Minibinder Mutations Against a Nucleotide Hydrolase

Target, 2'-deoxynucleoside 5'-phosphate N-hydrolase 1 from Bradyrhizobium sp. SZCCHNRI2049: MKKVYLIGSLRNPQLPVIGNHIRDLGFDVFDDWWAGGYEADDWWQKYEQTKGRSYAEALGDRYAKHIFEFDLHHLNTSDLGVLVLPAGKSGHIEMGYLIGRGIPCYVLFEGEPERFDVMYRFASKVFLHLDDLLTELKGVFHAE

Starting minibinder: GMTRLEQVKQDARDAFEVFRKVFKAAMASGKPLTPEQFERIARLFDAFIDAQQALLQQMKKEQ

The predicted pose of the binder on its target:
Amino acid sequence: MKKVYLIGSLRNPQLPVIGNHIRDLGFDVFDDWWAGGYEADDWWQKYEQTKGRSYAEALGDRYAKHIFEFDLHHLNTSDLGVLVLPAGKSGHIEMGYLIGRGIPCYVLFEGEPERFDVMYRFASKVFLHLDDLLTELKGVFHAE
Amino acid sequence: GMTRLEQVKQDARDAFEVFRKVFKAAMASGKPLTPEQFERIARLFDAFIDAQQALLQQMKKEQ
């Protein structure tokens, strides 16, 4: 079964919906938020700050090491990526990692962006509408 | 019945919620945390990370 690494904001309520559409095409989808959900990084930061630790110190410790290993495992075992915008720095780093390994990535914008950025040419295709993305992925699934 | 992977996922979620609730309650006073509070919260944070590591290992086994 082809595995999709679904990248987007954990606070986006449409991300689980998009993940389910991709599953309905036949893919295994990694959009399963690790146990703490979208609040875990916020509580990790609060915890480390309460201890008086800097960001650099916190990155060298157990939480950051484990969460990075967790995400890296799934990045390394995925067959394609899908980046749903808007997304932040982490999502773009994850897409860059996949592309650098030769794994195709598809990008979905919320309609026409105001500002064009040539660097999205790294993506296999860029989409402005979900239905067009799903049509492409359906073709990818059957091309096996 | 709940699969082994589903159970390990739930254990990690439960461990996070215990940590979050205890830490949030301790912070609610607005006062600096006592050493006893820090020790308790640290144990709960470590338990959450332990459960999360177990989840990753279970996912690798079922891959």
């Amino acid at each position: 079964m082809k595995k999709v690494y679904l990248i987007g904001s954990l606070r986006n309520p449409q991300l689980p919906v998009i993940g389910n559409h991709i599953r309905d095409l036949g893919f295994d989808v990694f959009d399963d938020w690790w146990a703490g959900g979208y609040e875990a990084d916020d509580w990790w930061q609060k915890y480390e700050q309460t201890k008086g630790r800097s960001y650099a110190e916190a990155l060298g410790d157990r939480y950051a090491k484990h969460i990075f290993e967790f995400d890296l495992h799934h990045l390394n075992t995925s067959d394609l990526g899908v980046l749903v915008l808007p997304a932040g720095k982490s999502g773009h780093i994850e897409m860059g990692y996949l592309i650098g390994r030769g794994i195709p990535c598809y990008v979905l914008f919320e309609g026409e962006p105001e500002r064009f950025d040539v660097m999205y040419r790294f993506a296999s295709k860029v989409f402005l509408h979900l239905d067009d993305l799903l049509t492409e992925l359906k073709g990818v699934f059957h091309a096996e | 019945g709940m699969t082994r992977l589903e159970q390990v996922k739930q254990d990690a979620r439960d461990a996070f919620e215990v940590f979050r609730k205890v830490f949030k309650a301790a912070m609610a006073s607005g006062k600096p945390l006592t050493p006893e509070q820090f020790e308790r919260i640290a144990r709960l944070f470590d338990a959450f990370i332990d459960a999360q590591q177990a989840l990753l290992q279970q996912m690798k086994k079922e891959q």

The structures are computed, and so is every verdict on binding, which rests on how a structure prediction model rated the interface; nothing here was measured.

1. The starting minibinder is the first reference. A mutant carries F19V and M27S, both on binder helix 1, so an aromatic and a thioether side chain each give way to something smaller. Is it a stronger or a weaker binder? Prediction: the mutant is expected to be a much weaker binder, and the reference stays. Binder Phe19 lies against target Tyr47, while Val19 makes no lasting contact with the target. Position 27 touches nothing steadily before or after. Nearby, binder Phe16 loses target Trp43 and binder Phe23 loses target Tyr47. A likely reason is that valine is too small to replace the phenylalanine ring, though M27S was not tested apart.

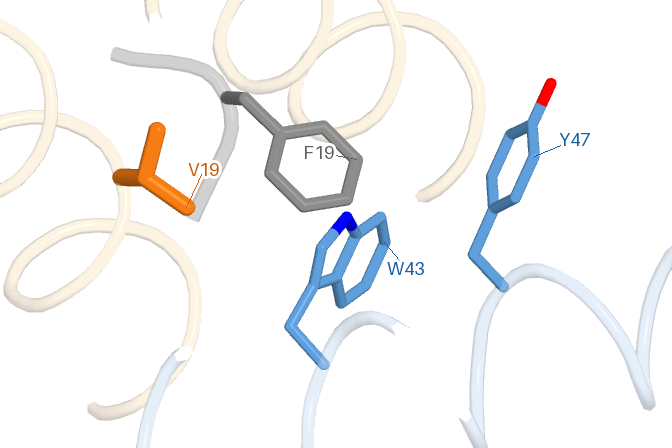
Close-up of F19V with target Trp43 and Tyr47, the old side chain in gray, the new one in orange and the target's residues in blue. Each close-up shows one of several predicted models, with close polar atoms joined by dashes; the text follows the consensus of the predictions, so the two can differ.

2. From the same reference, a mutant combines F16V on helix 1 with F45L on helix 2. Both swap an aromatic ring for a smaller aliphatic group. What happens to binding? Prediction: much weaker binding is expected, so neither mutation is kept. Binder Phe16 covers target Gly36, Ala40 and Trp43; Val16 only grazes Ala35 and Gly36. Binder Phe45 sits between target Tyr47 and Tyr63, and Leu45 keeps only Tyr63. The binder also shifts on the target, and the salt bridge from binder Lys9 to target Asp32 is lost. The loss of two aromatic rings probably costs contact area, but the pair doesn't show which loss matters more.

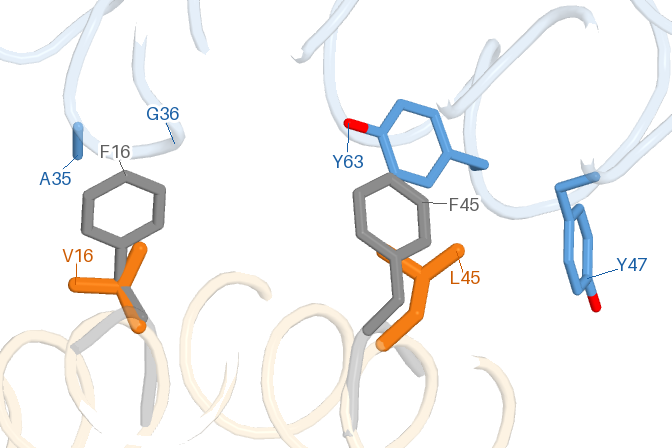
Close-up of F16V and F45L with target Ala35, Gly36, Tyr47 and Tyr63, the old binder laid onto the new pose.

3. Now A12L on helix 1 is paired with F45V on helix 2, again from the starting reference. One side chain grows and the other shrinks. Does the trade pay? Prediction: this mutant is expected to be a weaker binder, and the reference is unchanged. Binder Ala12 hardly meets the target, whereas Leu12 lies on target Trp33 and Phe70. Val45 keeps Tyr63 and exchanges Tyr47 for Trp43. The binder shifts, again losing the Lys9 to Asp32 salt bridge. The new leucine contacts evidently don't make up for the rest, perhaps because valine offers less surface than phenylalanine, but the two effects can't be separated.

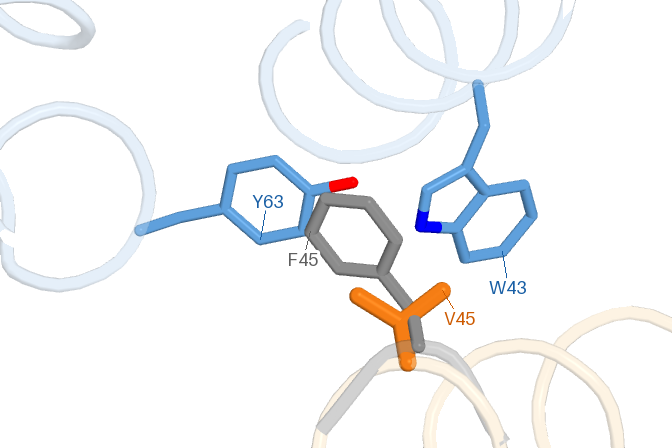
Close-up of F45V with target Trp43 and Tyr63, the old binder laid onto the new pose.

4. L5R puts a positive charge in place of a greasy side chain near the start of helix 1. Does the charge help? Prediction: the mutant is expected to bind about as well as the reference, which is kept. Neither Leu5 nor Arg5 has a steady contact with the target. A few new contacts appear elsewhere, such as binder Lys9 against target Ala35, without changing the verdict. The simplest inference is that position 5 lies too far from the target for its chemistry to count.

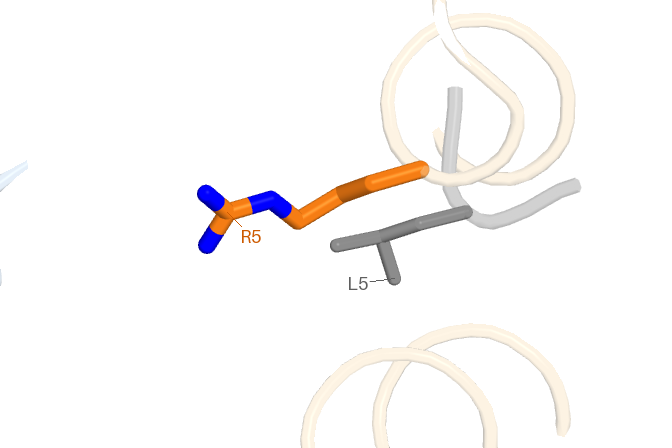
Close-up of L5R, where no target residue is close enough to be drawn.

5. Q53E and M59D come together on helix 2, adding two negative charges to the binder. Do they suit this side of the target? Prediction: a stronger binder is expected, and both mutations are carried into the new reference. Binder Gln53 has a hydrogen bond to target Arg62 and lies on target His66; Glu53 has a hydrogen bond to His66. Binder Met59 rests on target Phe70, while Asp59 has a hydrogen bond to target His73. The binder shifts, and binder Phe19 now reaches target Glu39, Ala40 and Trp43. Acidic groups plausibly suit a patch containing histidines and an arginine, but the credit can't be divided between the two.

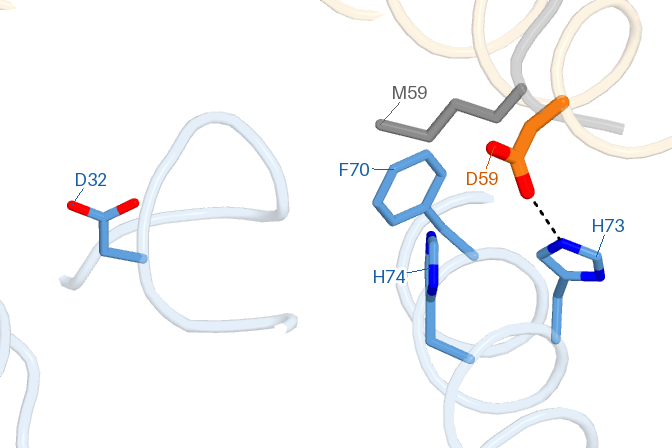
Close-up of M59D with target Asp32, Phe70, His73 and His74.

6. With Glu53 and Asp59 in the reference, a mutant adds D59E and K60E near the end of helix 2. The first lengthens an acid; the second reverses a charge. Is either felt? Prediction: binding is expected to be about the same, and the reference stays. Asp59 has its hydrogen bond to target His73, and Glu59 finds one to neighboring His74 instead. Position 60 only brushes His73 with either side chain. Binder Glu53 gains a salt bridge to target Arg62 but gives up its hydrogen bond to His66. One acid seems able to stand in for the other at position 59.

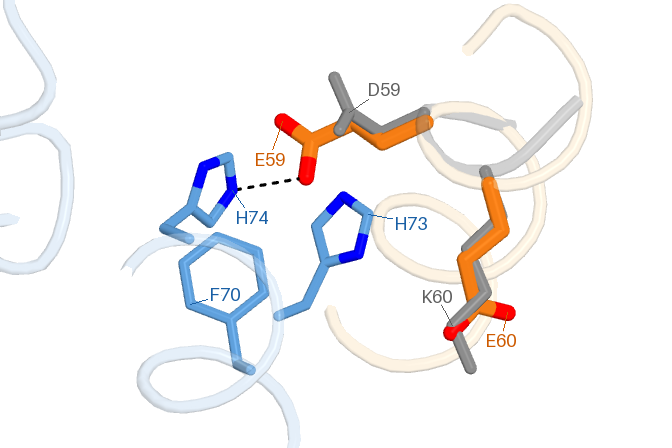
Close-up of D59E and K60E with target Phe70, His73 and His74.

7. R20D reverses the charge at a helix 1 position. How does the mutant compare? Prediction: it is expected to be a weaker binder, so Arg20 remains. Binder Arg20 lies along target Glu39 and forms a salt bridge with it. Asp20 still lies against Glu39, but now acid faces acid. Repulsion between like charges is the probable cause.

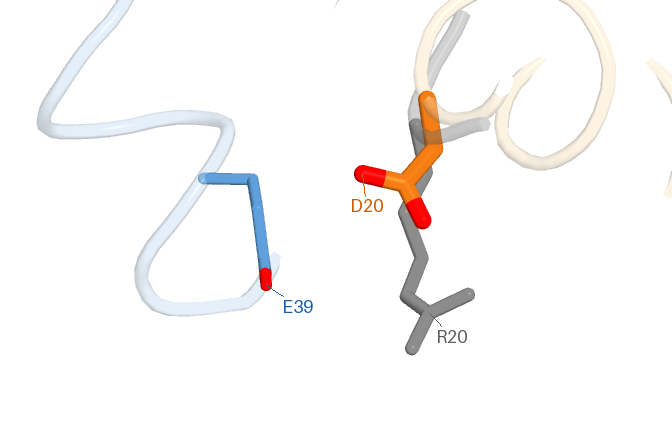
Close-up of R20D with target Glu39.

8. F45Y adds a single hydroxyl group to the ring at position 45 on helix 2. Is so small a mutation tolerated? Prediction: no, the mutant is expected to be a much weaker binder, and Phe45 is retained. Phe45 packs against target Ala40, Trp43 and Tyr63; Tyr45 meets Tyr47 and Tyr63 instead. Around it, binder Phe19 leaves target Glu39, Ala40 and Trp43 for Tyr47, while binder Phe16 picks up Ala40 and Trp43. The added polar group may fit poorly among these largely greasy contacts.

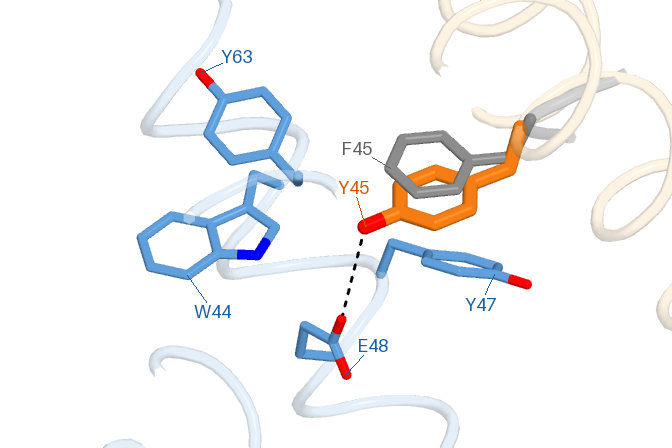
Close-up of F45Y with target Trp44, Tyr47, Glu48 and Tyr63, the old binder laid onto the new pose.

9. Position 20 is changed again, this time to a small, uncharged side chain: R20T. Does losing the positive charge cost as much as reversing it? Prediction: apparently not, since the mutant is expected to match the reference, which stays in place. Thr20 gives up the salt bridge with target Glu39 but still rests against that residue. Set beside R20D, this suggests that a negative charge does the harm here, more than the absence of a positive one.

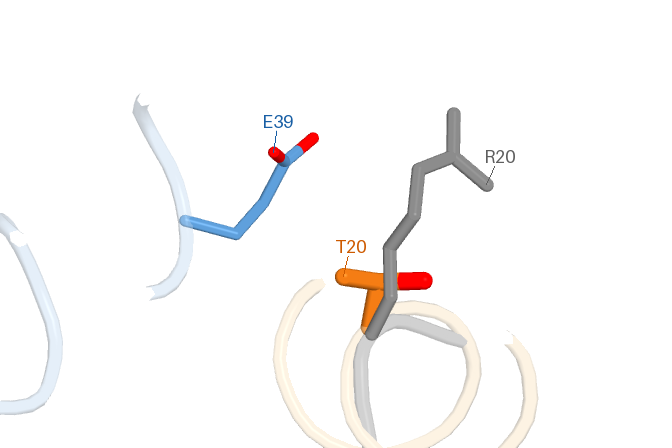
Close-up of R20T with target Glu39.

10. K24R on helix 1 keeps the positive charge, and P35D, at the start of helix 2, replaces a proline with an acid. Where does the pair lead? Prediction: the mutant is expected to be a stronger binder, and both mutations join the reference. Lys24 has a hydrogen bond to target Tyr38 and a salt bridge with target Glu39; Arg24 keeps the salt bridge without that hydrogen bond. Position 35 has no steady target contact before or after. Elsewhere, binder Glu53 exchanges its hydrogen bond to His66 for a salt bridge with Arg62, and binder Phe16 reaches target Gly37. The contacts at the mutated positions don't explain the gain, and neither mutation can claim it alone.

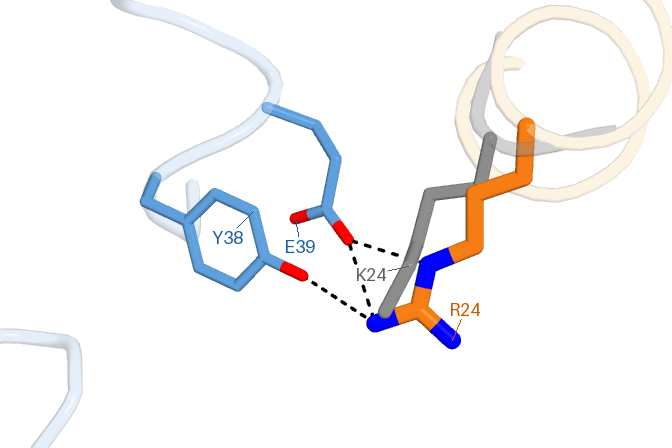
Close-up of K24R with target Tyr38 and Glu39.

11. Q52H, alone on helix 2, exchanges an amide for an aromatic ring that can still form hydrogen bonds. Is that an improvement? Prediction: yes, a stronger binder is expected, and His52 enters the reference. Gln52 only lies against target His66. His52 packs on both His66 and target Phe70, and has hydrogen bonds to His66, one of them through the binder's backbone. Some contacts are lost elsewhere, including the one between binder Asp46 and target Tyr63. As this mutation stands alone, the gain belongs to it, probably because histidine joins an aromatic surface to a polar one.

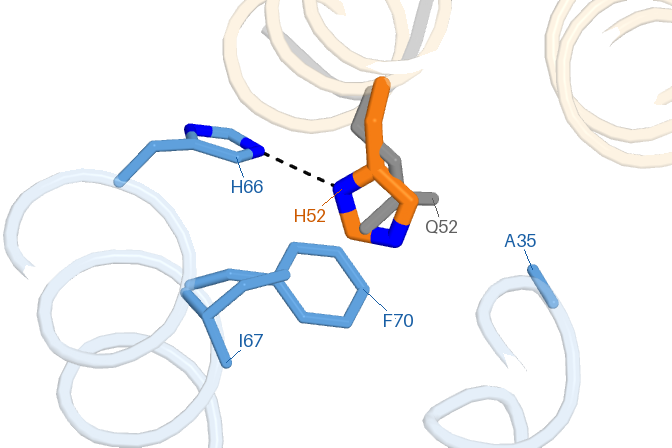
Close-up of Q52H with target Ala35, His66, Ile67 and Phe70.

12. R13Q on helix 1 removes a charge, and L33K, in the loop between the helices, adds one. Can the reference absorb both? Prediction: the mutant is expected to be a much weaker binder, and the reference holds. Binder Arg13 only skims target Asp32 and Ala35, and Gln13 has no steady contact. Leu33 packs on target Trp43, a contact that Lys33 lacks. The binder adopts a different pose altogether. Trading a greasy side chain for a charged one beside a tryptophan is a plausible cause, though R13Q may contribute.

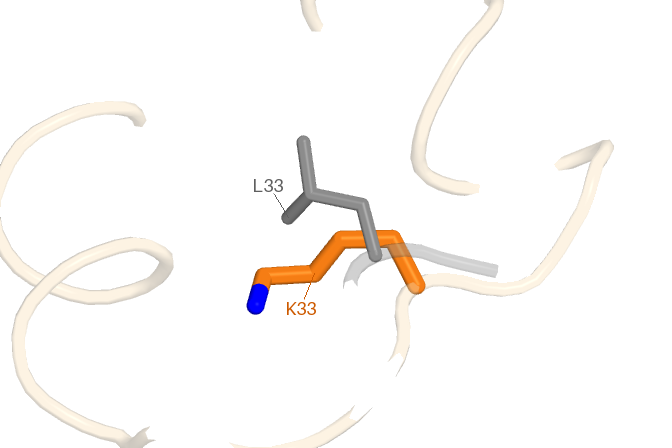
Close-up of L33K with the old binder laid onto the new pose, where no target residue is close enough to be drawn.

13. R24F on helix 1 turns a charged side chain into an aromatic one, while F38Y on helix 2 adds a hydroxyl. Does more aromatic character help? Prediction: much weaker binding is expected, and both mutations are dropped. Arg24 has a hydrogen bond to target Tyr38 and a salt bridge with target Glu39; Phe24 has no steady contact. Tyr38 of the binder keeps target Trp43, Tyr47 and Thr50, losing only Lys51. The larger visible loss is at position 24, where phenylalanine can't pair with an acid, but F38Y isn't cleared of blame.

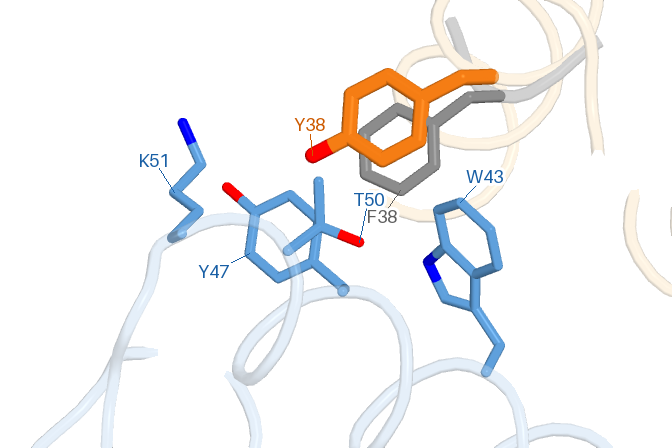
Close-up of F38Y with target Trp43, Tyr47, Thr50 and Lys51.

14. D46Q and L56N both fall on helix 2: an acid becomes neutral, and a greasy side chain becomes polar. What is the effect? Prediction: the mutant is expected to be a much weaker binder, leaving the reference as it was. Asp46 has a salt bridge with target Arg62, whereas Gln46 has hydrogen bonds to target Tyr47 and Tyr63. Leu56 packs on target His66, Glu69, Phe70 and His73; Asn56 makes only slight contact with Lys65, His66 and Glu69. The binder shifts, and the Lys9 to Asp32 salt bridge goes. Lost charge pairing and lost greasy contact could each be responsible.

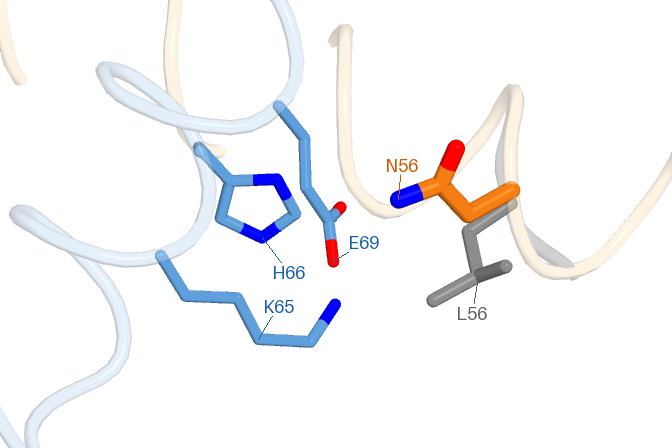
Close-up of L56N with target Lys65, His66 and Glu69, the old binder laid onto the new pose.

15. D59T takes the negative charge off position 59. Is the acid needed there? Prediction: the mutant is expected to bind about as well as the reference, and Asp59 stays. Asp59 has a hydrogen bond to target His74 and lies against it, while Thr59 makes only faint contact with His73 and His74. Binder Gln63 gains a hydrogen bond to His73, which may offset the loss.

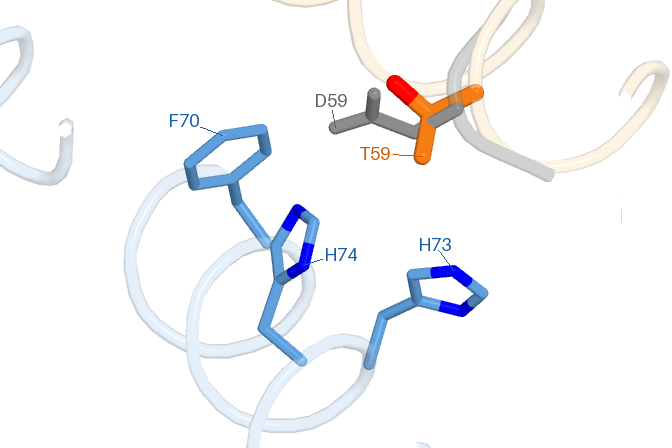
Close-up of D59T with target Phe70, His73 and His74.

16. D50Q and K60I, both on helix 2, each replace a charged side chain with an uncharged one. Does the interface hold? Prediction: a much weaker binder is expected, and neither mutation is kept. Asp50 has a salt bridge with target Arg62, and Lys60 has one with target Glu69 while also packing on His73. Gln50 and Ile60 make no steady contacts. The Lys9 to Asp32 salt bridge disappears too. Lost charge pairing is the likely reason, with the two positions' shares unknown.

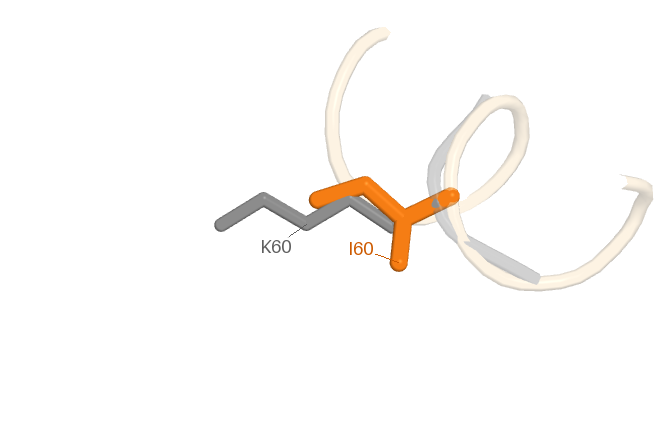
Close-up of K60I with the old binder laid onto the new pose, where no target residue is close enough to be drawn.

The last reference is therefore the best design overall. It carries K24R, P35D, Q52H, Q53E and M59D, and is expected to be a much stronger binder than the starting design.

Final minibinder: GMTRLEQVKQDARDAFEVFRKVFRAAMASGKPLTDEQFERIARLFDAFIDAHEALLQQDKKEQ

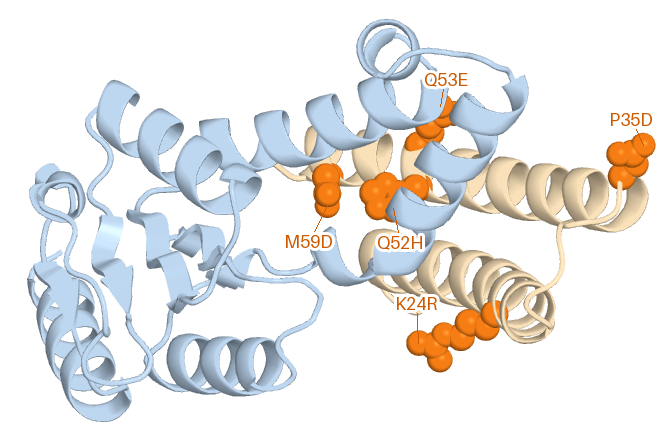
The whole final complex, with the target in pale blue, the binder in pale orange and the side chains that differ from the start as orange spheres.

What this target wants from a binder

The predictions favor a greasy, largely aromatic core flanked by matched charges. Binder Phe16, Phe19, Phe23, Phe38 and Phe45 gather around target Gly36, Ala40, Trp43 and Tyr47. Position 45 gives the clearest lesson: tyrosine alone is predicted to do much worse, and leucine and valine also fared poorly, though in pairs. Smaller side chains at 16 and 19 look unwise, with the same reservation. Leu33 and Leu56 are best kept greasy, since a charged or polar replacement came with a large predicted loss, again in pairs.

Around that core, charge should oppose charge. Acids at binder positions 46, 50 and 53 face target Arg62, and Lys9 faces target Asp32. A basic residue at 24 suits target Glu39. Position 20 accepts arginine or threonine, but an acid there should be avoided. Lys60 pairs with target Glu69 in the final design, yet its importance is uncertain: glutamate was tolerated in an earlier reference, and isoleucine was tested only alongside D50Q.

Histidine at 52 is the best-supported single gain, meeting target His66 and Phe70. Position 59 is forgiving, with aspartate, glutamate and threonine predicted to be about equal, and position 5 appears to be free. The benefit of K24R with P35D remains unexplained, so it is better treated as a pair than as a rule.